# Shaping a nanobody against a CENP-V/GFA domain

A glutamate sits on a loop of our target, a negative charge beside a largely hydrophobic surface. The target is a CENP-V/GFA domain-containing protein from Oomycota, and the binder is a nanobody. All structures and outcomes here are computed, with no measured affinities behind them.

Target: MDKTVVSHSGACHCKRVKFEFDAEGDLVAFDCNCSICAMKRNIHTIVPKTAFRLLEGEDVLTTYTFNTHIAKHKFCSVCGVATRFIARINPEAVGITIACIAPGTLNNVVVQTYDGRNLLSTVS

Starting nanobody: QVQLQESGGGLEQAGDSLRLSCAASGLTISRYDMGWFRQAPGKEREFVAYISYSGRRTYYTNSVKGRFTISRDNAKNTVYLQMNSLKPEDTAVYYCARSLTYLFTPEENLYDYWGQGTQVTVSS

Computed backbone of the complex, before any changes:
């Protein structure tokens, strides 16, 4: 049997944006070297879209897109904190900023390097 | 008992086709991204193909593009690799594996369950 799934909660700094998502208490997070993730220092965990729920703050979220406009990075227009993104490589998943997750449900977070910069140059 | 089991390998002639299956028991794969890897004699194991949990996104190493097709039947908890136009350089042990993430990855250390492998041999 797979490990126990819990409901994690999270927010931007000013708390106007609030969300929750279902995942294990032991999270694998990714430190992606693509330019946007590097500039944002975007350490994130990835879950299916169906596991994520925005609770508050849709009205203050700004969505940033670029290049192909498939990747979508959402940030609070008031405090500037980026809370989640949709990755170009998998639009059916949501990347959640680890630093935005409330600590009460986290048991462990292991950060792995993810080579987003060279990903598509080796596959098709 | 938790396991992935590959089947369908064998001895083929160049130009032939072969279909590999990866069935899971005691382990849910229908909600996880999956990959196929292969290891040729004297070489490191290499990425072959990747499929998202929904089946909507697939990726292939360049040497198999257009010849191999990864697919899945989530009701049967099974992933497939259709290998057409086989070449001698496709000779390898083929492994299926379950991804730790929902982002495409060719990095084997980001897969947590592996099958035992099935041998494919292609003669000229």
């Amino acid at each position: 049997m797979d490990k126990t799934v819990v409901s994690h909660s999270g927010a931007c700094h000013c708390k106007r944006v609030k969300f929750e998502f279902d995942a294990e208490g032991d999270l694998v997070a990714f430190d992606c070297n693509c330019s946007i993730c590097a500039m944002k220092r975007n350490i994130h965990t990835i879950v299916p879209k169906t596991a994520f729920r925005l609770l508050e703050g849709e009205d203050v979220l700004t969505t940033y897109t670029f290049n192909t406009h498939i990747a979508k990075h959402k940030f609070c227009s008031v405090c500037g904190v980026a809370t989640r993104f949709i990755a170009r490589i998998n639009p059916e998943a949501v990347g959640i900023t680890i630093a935005c997750i409330a600590p009460g449900t986290l048991n462990n977070v292991v950060v792995q390097t993810y080579d987003g910069r060279n990903l598509l140059s080796t596959v098709s | 008992q938790v396991q992935l089991q590959e089947s369908g390998g064998g001895l083929e002639q160049a130009g032939d086709s072969l279909r590999l299956s990866c069935a899971a028991s005691g382990l849910t794969i229908s909600r996880y991204d999956m990959g196929w890897f292969r290891q040729a004699p004297g070489k490191e194991r290499e990425f072959v193909a990747y499929i998202s949990y929904s089946g909507r996104r697939t990726y292939y190493t360049n040497s198999v593009k257009g010849r191999f097709t990864i697919s899945r039947d989530n009701a049967k908890n099974t992933v497939y690799l259709q290998m057409n136009s086989l070449k001698p350089e496709d000779t390898a042990v083929y492994y299926c594996a379950r991804s730790l993430t929902y982002l495409f990855t060719p990095e084997e250390n980001l897969y947590d369950y592996w099958g035992q492998g099935t041998q494919v041999t292609v003669s000229s």

Numbering runs sequentially along each chain, without an antibody scheme. That glutamate, Glu92, faces the binder's CDR2 loop, while CDR3 covers target Phe30, Ile46 and Tyr114. Each variant is built on and compared with the working design, the best so far.

## 1. p.Tyr59Thr

Binder Tyr59, in CDR2, hydrogen-bonds to the backbone of target Ile89 and rests against Leu120. What does shortening it do?

Predicted affinity is about the same. Thr59 makes no lasting contact and several framework contacts vanish, but binder Tyr53 engages target Glu92, perhaps compensating. Tyr59 stays.

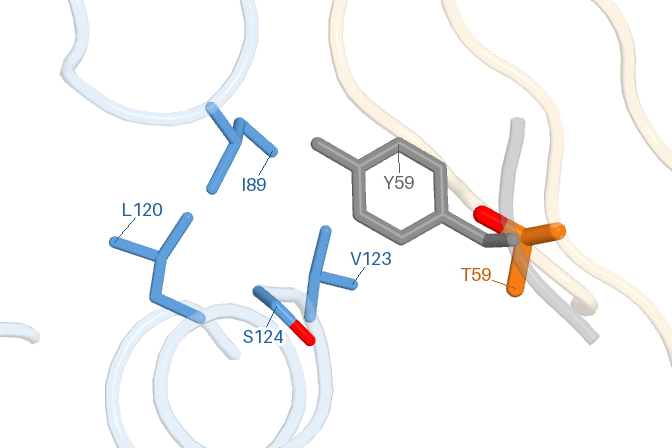
The p.Tyr59Thr site near target Ile89 and Leu120, with the old side chain gray, the new one orange and target residues blue. Here and below, any dashes link polar atoms that lie close in one sampled model; the text follows the consensus of the predictions, so the two can differ.

## 2. p.Leu103Thr

In CDR3, Leu103 nestles among target Ile46, Ala87, Ile89 and Tyr114. How does a smaller, polar residue fare there?

The substitution is predicted to be neutral and is not kept. Thr103 touches target Phe30, Ile46 and Tyr114, and its hydrogen bond to Tyr114 may offset lost packing.

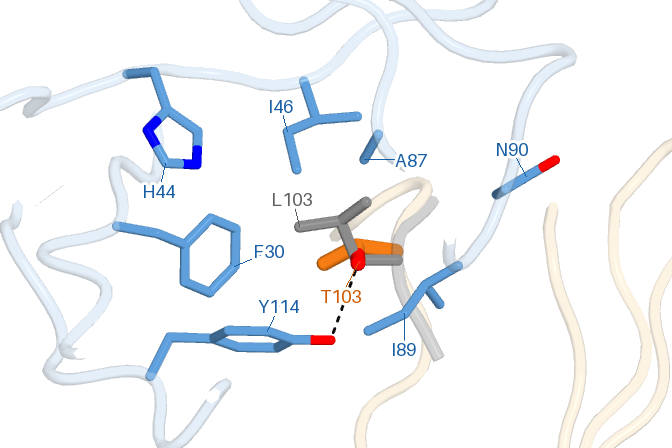
The p.Leu103Thr site among target Phe30, Ile46, Ile89 and Tyr114.

## 3. p.Ser52Tyr and p.Ser54Arg

In CDR2, Ser52 grazes target Glu92 and Ser54 hydrogen-bonds to it. What if both grow?

Predicted affinity hardly moves, so the serines remain. Tyr52 meets target Asn90 and bonds to the Ile89 backbone, while Arg54 forms a salt bridge with Glu92. Binder Arg57 loses target Asn90, so gains and losses may cancel.

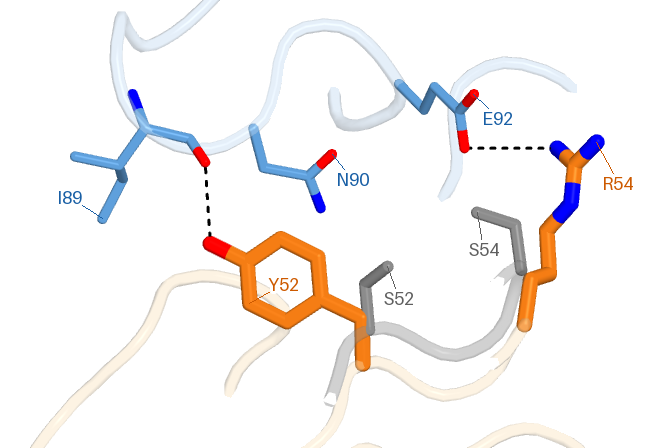
Substitutions p.Ser52Tyr and p.Ser54Arg beside target Ile89, Asn90 and Glu92.

## 4. p.Asp33Gln, p.Ser52His and p.Arg57Met

Binder Asp33, in CDR1, brushes target Asn90. In CDR2, Ser52 skims target Glu92, and Arg57 lies against target Asn90 and Pro91. What follows from changing all three?

Predicted affinity is far lower. No reliable binding pose emerges, so contacts cannot tell us which substitution is responsible.

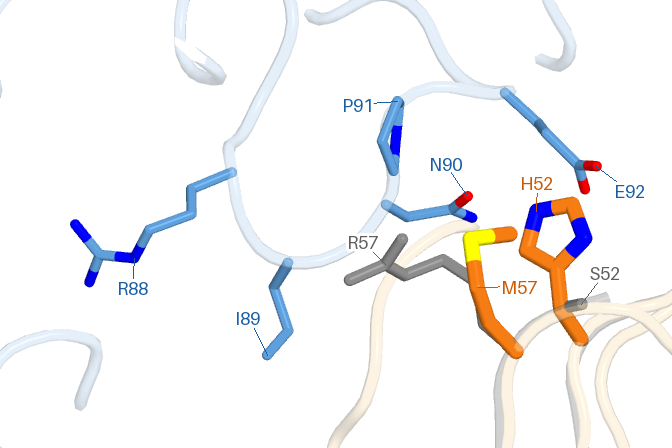
Substitutions p.Arg57Met and p.Ser52His, laid onto the earlier pose, near target Asn90, Pro91 and Glu92.

## 5. p.Tyr59Ser and p.Pro106Val

Binder Tyr59 contacts target Ile89 and Leu120, while CDR3's Pro106 just reaches target Leu119. How does replacing both play out?

The pair is predicted to be deleterious, leaving the pose uncertain. Since threonine is tolerated at 59, losing proline's rigidity is a plausible cause, though neither substitution is tested alone.

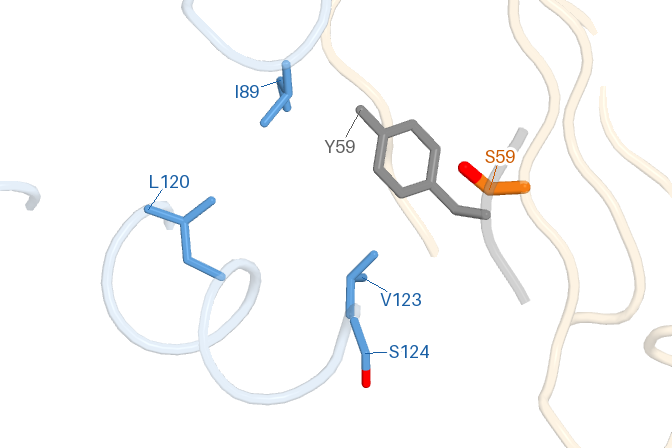
The p.Tyr59Ser site near target Ile89 and Leu120.

## 6. p.Arg98His and p.Tyr102Thr

In CDR3, Arg98 forms a salt bridge with target Asp2. Binder Tyr102 covers target Ile46, Val47 and Pro48, and its backbone bonds to Asn90. What would you expect from smaller residues?

Predicted affinity is much lower, with no trustworthy pose. The lost charge, the lost ring or both could be responsible.

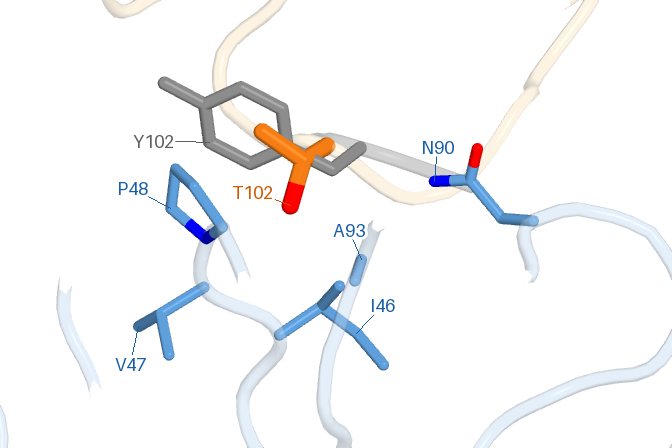
The p.Tyr102Thr site against target Ile46, Val47 and Pro48.

## 7. p.Asp33Ser, p.Tyr102Ala and p.Phe104Tyr

Binder Asp33 brushes target Asn90, and binder Tyr102 covers the Ile46 strand. CDR3's Phe104 touches target Leu119 and Val123, its backbone bonding to Tyr114. Where does this combination land?

It is predicted to be neutral, but in a different pose, and is not kept. Ala102 makes backbone hydrogen bonds with target Glu24 and Ile46, while Ser33 and Tyr104 find no stable partner. That says little about alanine in the original arrangement.

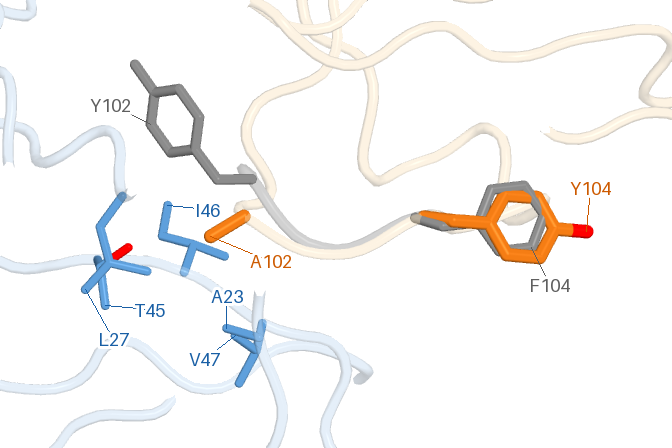
Substitutions p.Tyr102Ala and p.Phe104Tyr, with the old binder laid onto the new pose, near target Ala23, Ile46 and Val47.

## 8. p.Gly26Leu and p.Phe104Met

Gly26, in CDR1, scarcely meets target Met1, and binder Phe104 leans on target Leu119 and Val123. What do two flexible hydrophobic side chains bring?

Predicted affinity is higher, and this becomes the working design. Leu26 makes a backbone hydrogen bond with target Met1, and Met104 preserves the phenylalanine's contacts. Binder Tyr53 and Tyr59 gain target Glu92 and Ser124, respectively, so the benefit may be distributed.

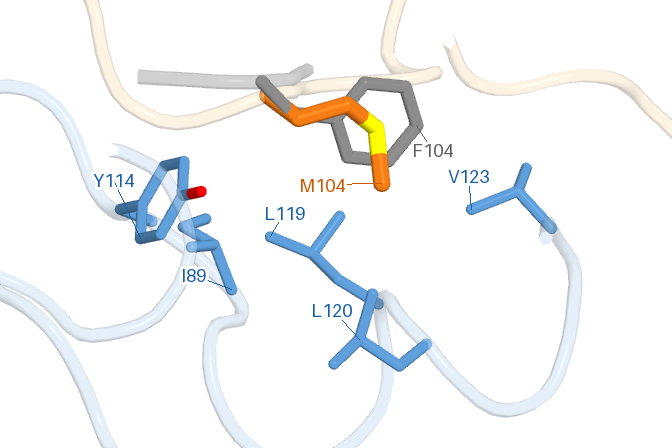
The p.Phe104Met site among target Tyr114, Leu119 and Val123.

## 9. p.Arg57Met, p.Tyr102Phe and p.Pro106Lys

Binder Arg57 touches target Pro91, binder Tyr102 covers the Ile46 strand and Ala93, and binder Pro106 skirts target Leu119, Thr122 and Val123. How do these replacements add up?

They are predicted to be strongly deleterious, with no dependable pose. Phenylalanine keeps the ring, which casts some suspicion on positions 57 and 106, but nothing isolates them.

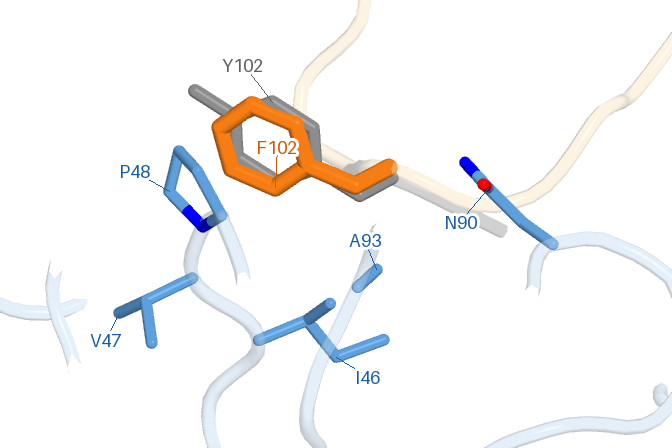
The p.Tyr102Phe site near target Ile46, Pro48 and Ala93.

## 10. p.Arg56Gly and p.Leu103Gly

CDR2's Arg56 pairs its charge with target Glu92, and binder Leu103 sits against target Ile46, Ile89 and Tyr114. What happens without either side chain?

Predicted affinity is far lower, and the pose is unresolved. Lost charge pairing, lost packing and looser loops could each contribute.

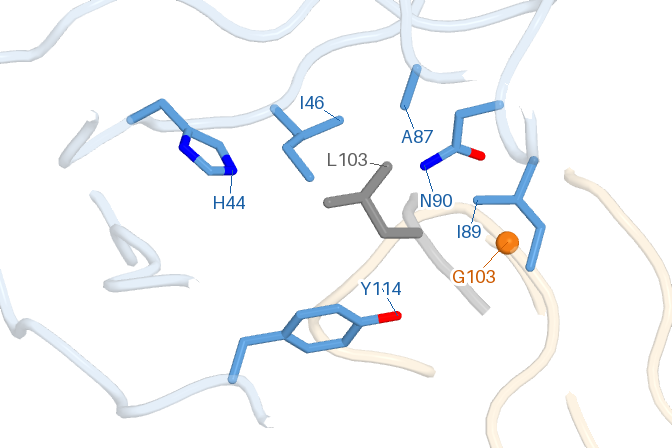
The p.Leu103Gly site among target Ile46, Ile89 and Tyr114.

## 11. p.Leu27Ile, p.Tyr102Thr and p.Thr105Val

CDR1's Leu27 grazes target Met1 and Asp2. In CDR3, Tyr102 covers the Ile46 strand and Thr105 brushes target Tyr114. What is your guess?

The variant is predicted to be strongly deleterious and has no convincing pose. It shares p.Tyr102Thr with variant 6, suggesting, without proving, that threonine covers this surface poorly.

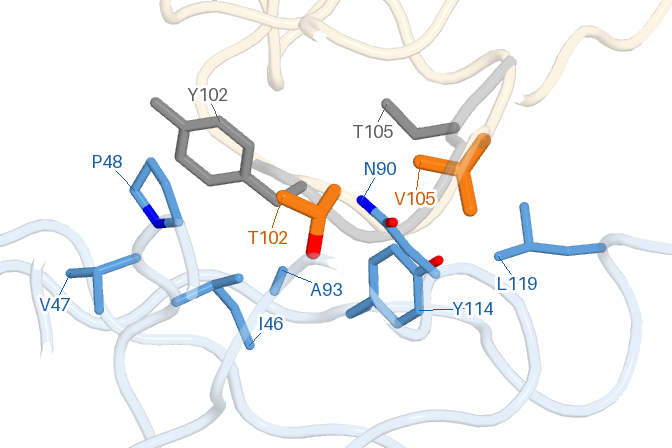
Substitutions p.Tyr102Thr and p.Thr105Val, laid onto the earlier pose, near target Ile46, Pro48 and Tyr114.

## 12. p.Leu103Gly

What if binder Leu103, wedged among target Ile46, Ile89 and Tyr114, is the only residue changed?

Predicted affinity is again far lower, with no settled pose, so this substitution suffices. Because threonine is tolerated, the position probably needs a side chain to fill space or restrain the loop, though not necessarily leucine.

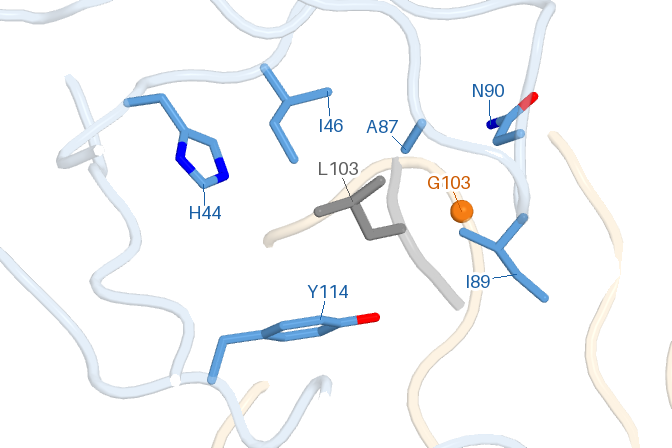
The p.Leu103Gly site facing target Ile46, Ala87, Ile89 and Tyr114.

## 13. p.Leu110Ile

Leu110, in CDR3, rests on target Gln112. Does moving its branch point matter?

Predicted affinity is lower. Ile110 keeps Gln112 and adds target Phe30, and other contacts appear, but framework Tyr60 loses its backbone bond with target Ser124. These mixed changes do not clearly explain the decline.

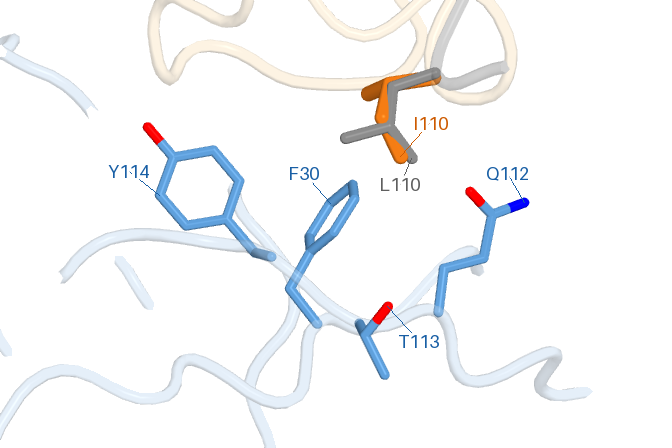
The p.Leu110Ile site beside target Phe30 and Gln112.

## 14. p.Arg57Tyr

Binder Arg57 lies against target Pro91, near the acidic Glu92. What comes of trading its charge for a ring?

The substitution is predicted to be beneficial and joins the working design. Tyr57 contacts both Pro91 and Glu92, while binder Ser52 and Asn62 gain hydrogen bonds to target Glu92 and the Ser121 backbone, respectively. Aromatic rings often stack well on proline, which may steady CDR2.

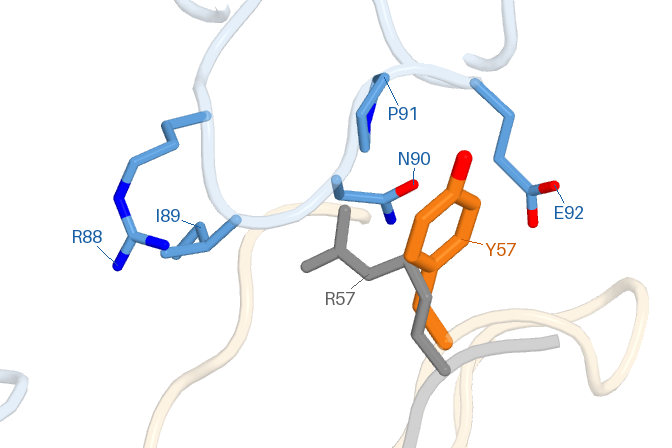
The p.Arg57Tyr site against target Pro91 and Glu92.

## 15. p.Leu100Arg, p.Tyr102Trp and p.Met104Phe

In CDR3, Leu100 has no consistent partner, Tyr102 covers the Ile46 strand, and Met104 touches target Leu119 and Val123. How does the interface take three larger residues?

Predicted affinity is higher, and all three carry forward. Arg100 reaches target Val28, Trp102 keeps the tyrosine's contacts, and the restored Phe104 adds target Ile89. Broader packing may outweigh several hydrogen bonds lost elsewhere, but no single substitution can take the credit.

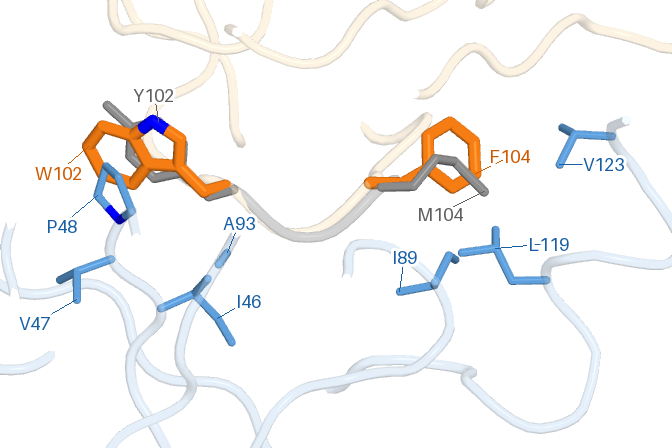
Substitutions p.Tyr102Trp and p.Met104Phe near target Ile46, Pro48, Ile89 and Leu119.

## 16. p.Tyr53Pro

CDR2's Tyr53 spans target Pro48 and Glu92, bonding to the latter's backbone. What does a rigid proline do here?

It is predicted to be deleterious. Pro53 makes no lasting contact, and binder Ser52 loses its bond to Glu92. New contacts near the target's C-terminus apparently fail to compensate.

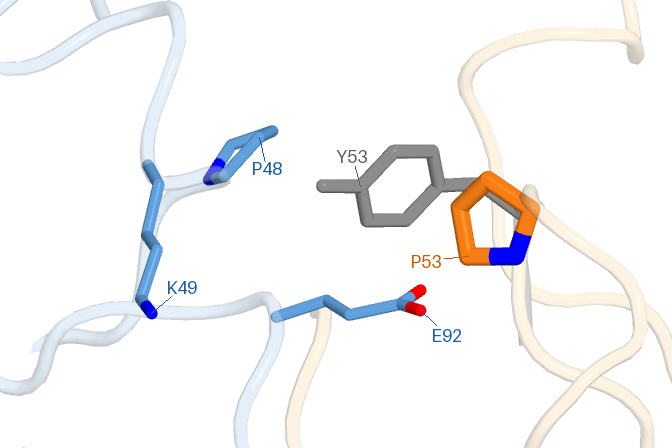
The p.Tyr53Pro site near target Pro48, Lys49 and Glu92.

## 17. p.Ser52Gly, p.Arg100Ile and p.Leu103Gly

Binder Ser52 bonds to target Glu92, binder Arg100 touches target Val28, and binder Leu103 contacts target Phe30, Ile46, Ile89 and Tyr114. What does trimming them yield?

Predicted affinity is much lower. All three replacements merely skim the target, and binder Trp102 loses its backbone bond to target Asn90. Given variant 12, Gly103 is the likeliest cause.

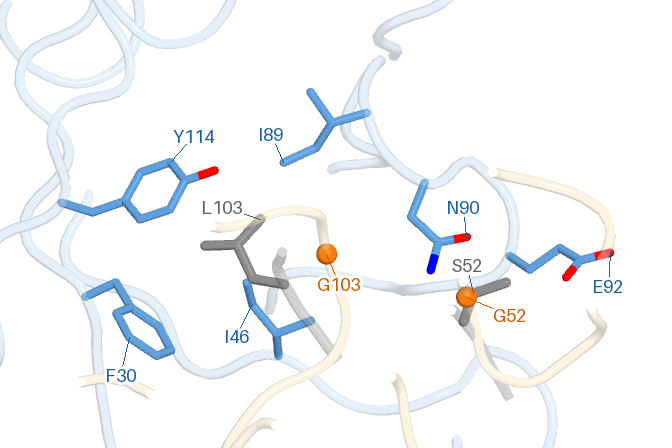
Substitutions p.Leu103Gly and p.Ser52Gly near target Phe30, Ile89, Glu92 and Tyr114.

## What the predictions favor

The best design is variant 15: QVQLQESGGGLEQAGDSLRLSCAASLLTISRYDMGWFRQAPGKEREFVAYISYSGRYTYYTNSVKGRFTISRDNAKNTVYLQMNSLKPEDTAVYYCARSRTWLFTPEENLYDYWGQGTQVTVSS

It carries p.Gly26Leu, p.Arg57Tyr, p.Leu100Arg and p.Tyr102Trp. Its predicted affinity is far higher than the starting design's, although the modelled interface is only moderately confident.

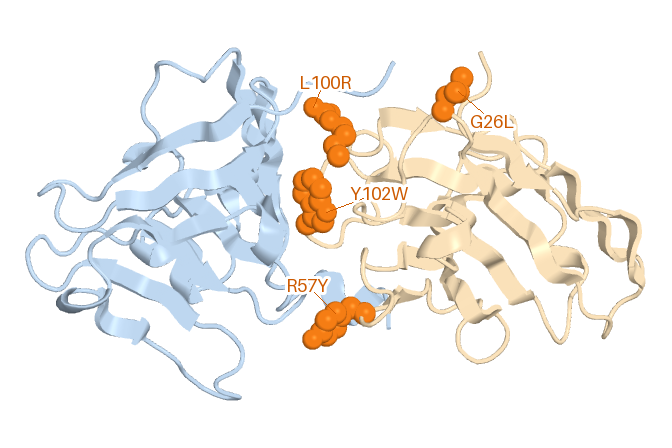
The final complex, with the target pale blue, the binder pale orange and side chains that differ from the start as orange spheres.

The predictions favor a CDR3 that covers the target's hydrophobic surface: a large aromatic at 102 over target Ile46 to Pro48, a space-filling residue such as leucine at 103, and phenylalanine or methionine at 104 against target Leu119 and Val123. In CDR2, they favor tyrosines at 53 and 57 around target Pro91 and Glu92, with binder Ser52, Ser54 and Arg56 supplying the glutamate's polar partners. Leu26 and Arg100 belong to beneficial combinations but are untested alone.

The predictions disfavor glycine at 103, proline at 53 and isoleucine at 110. Threonine at 102, methionine at 57 and replacements of Pro106 are also suspect, though they appear only alongside other substitutions.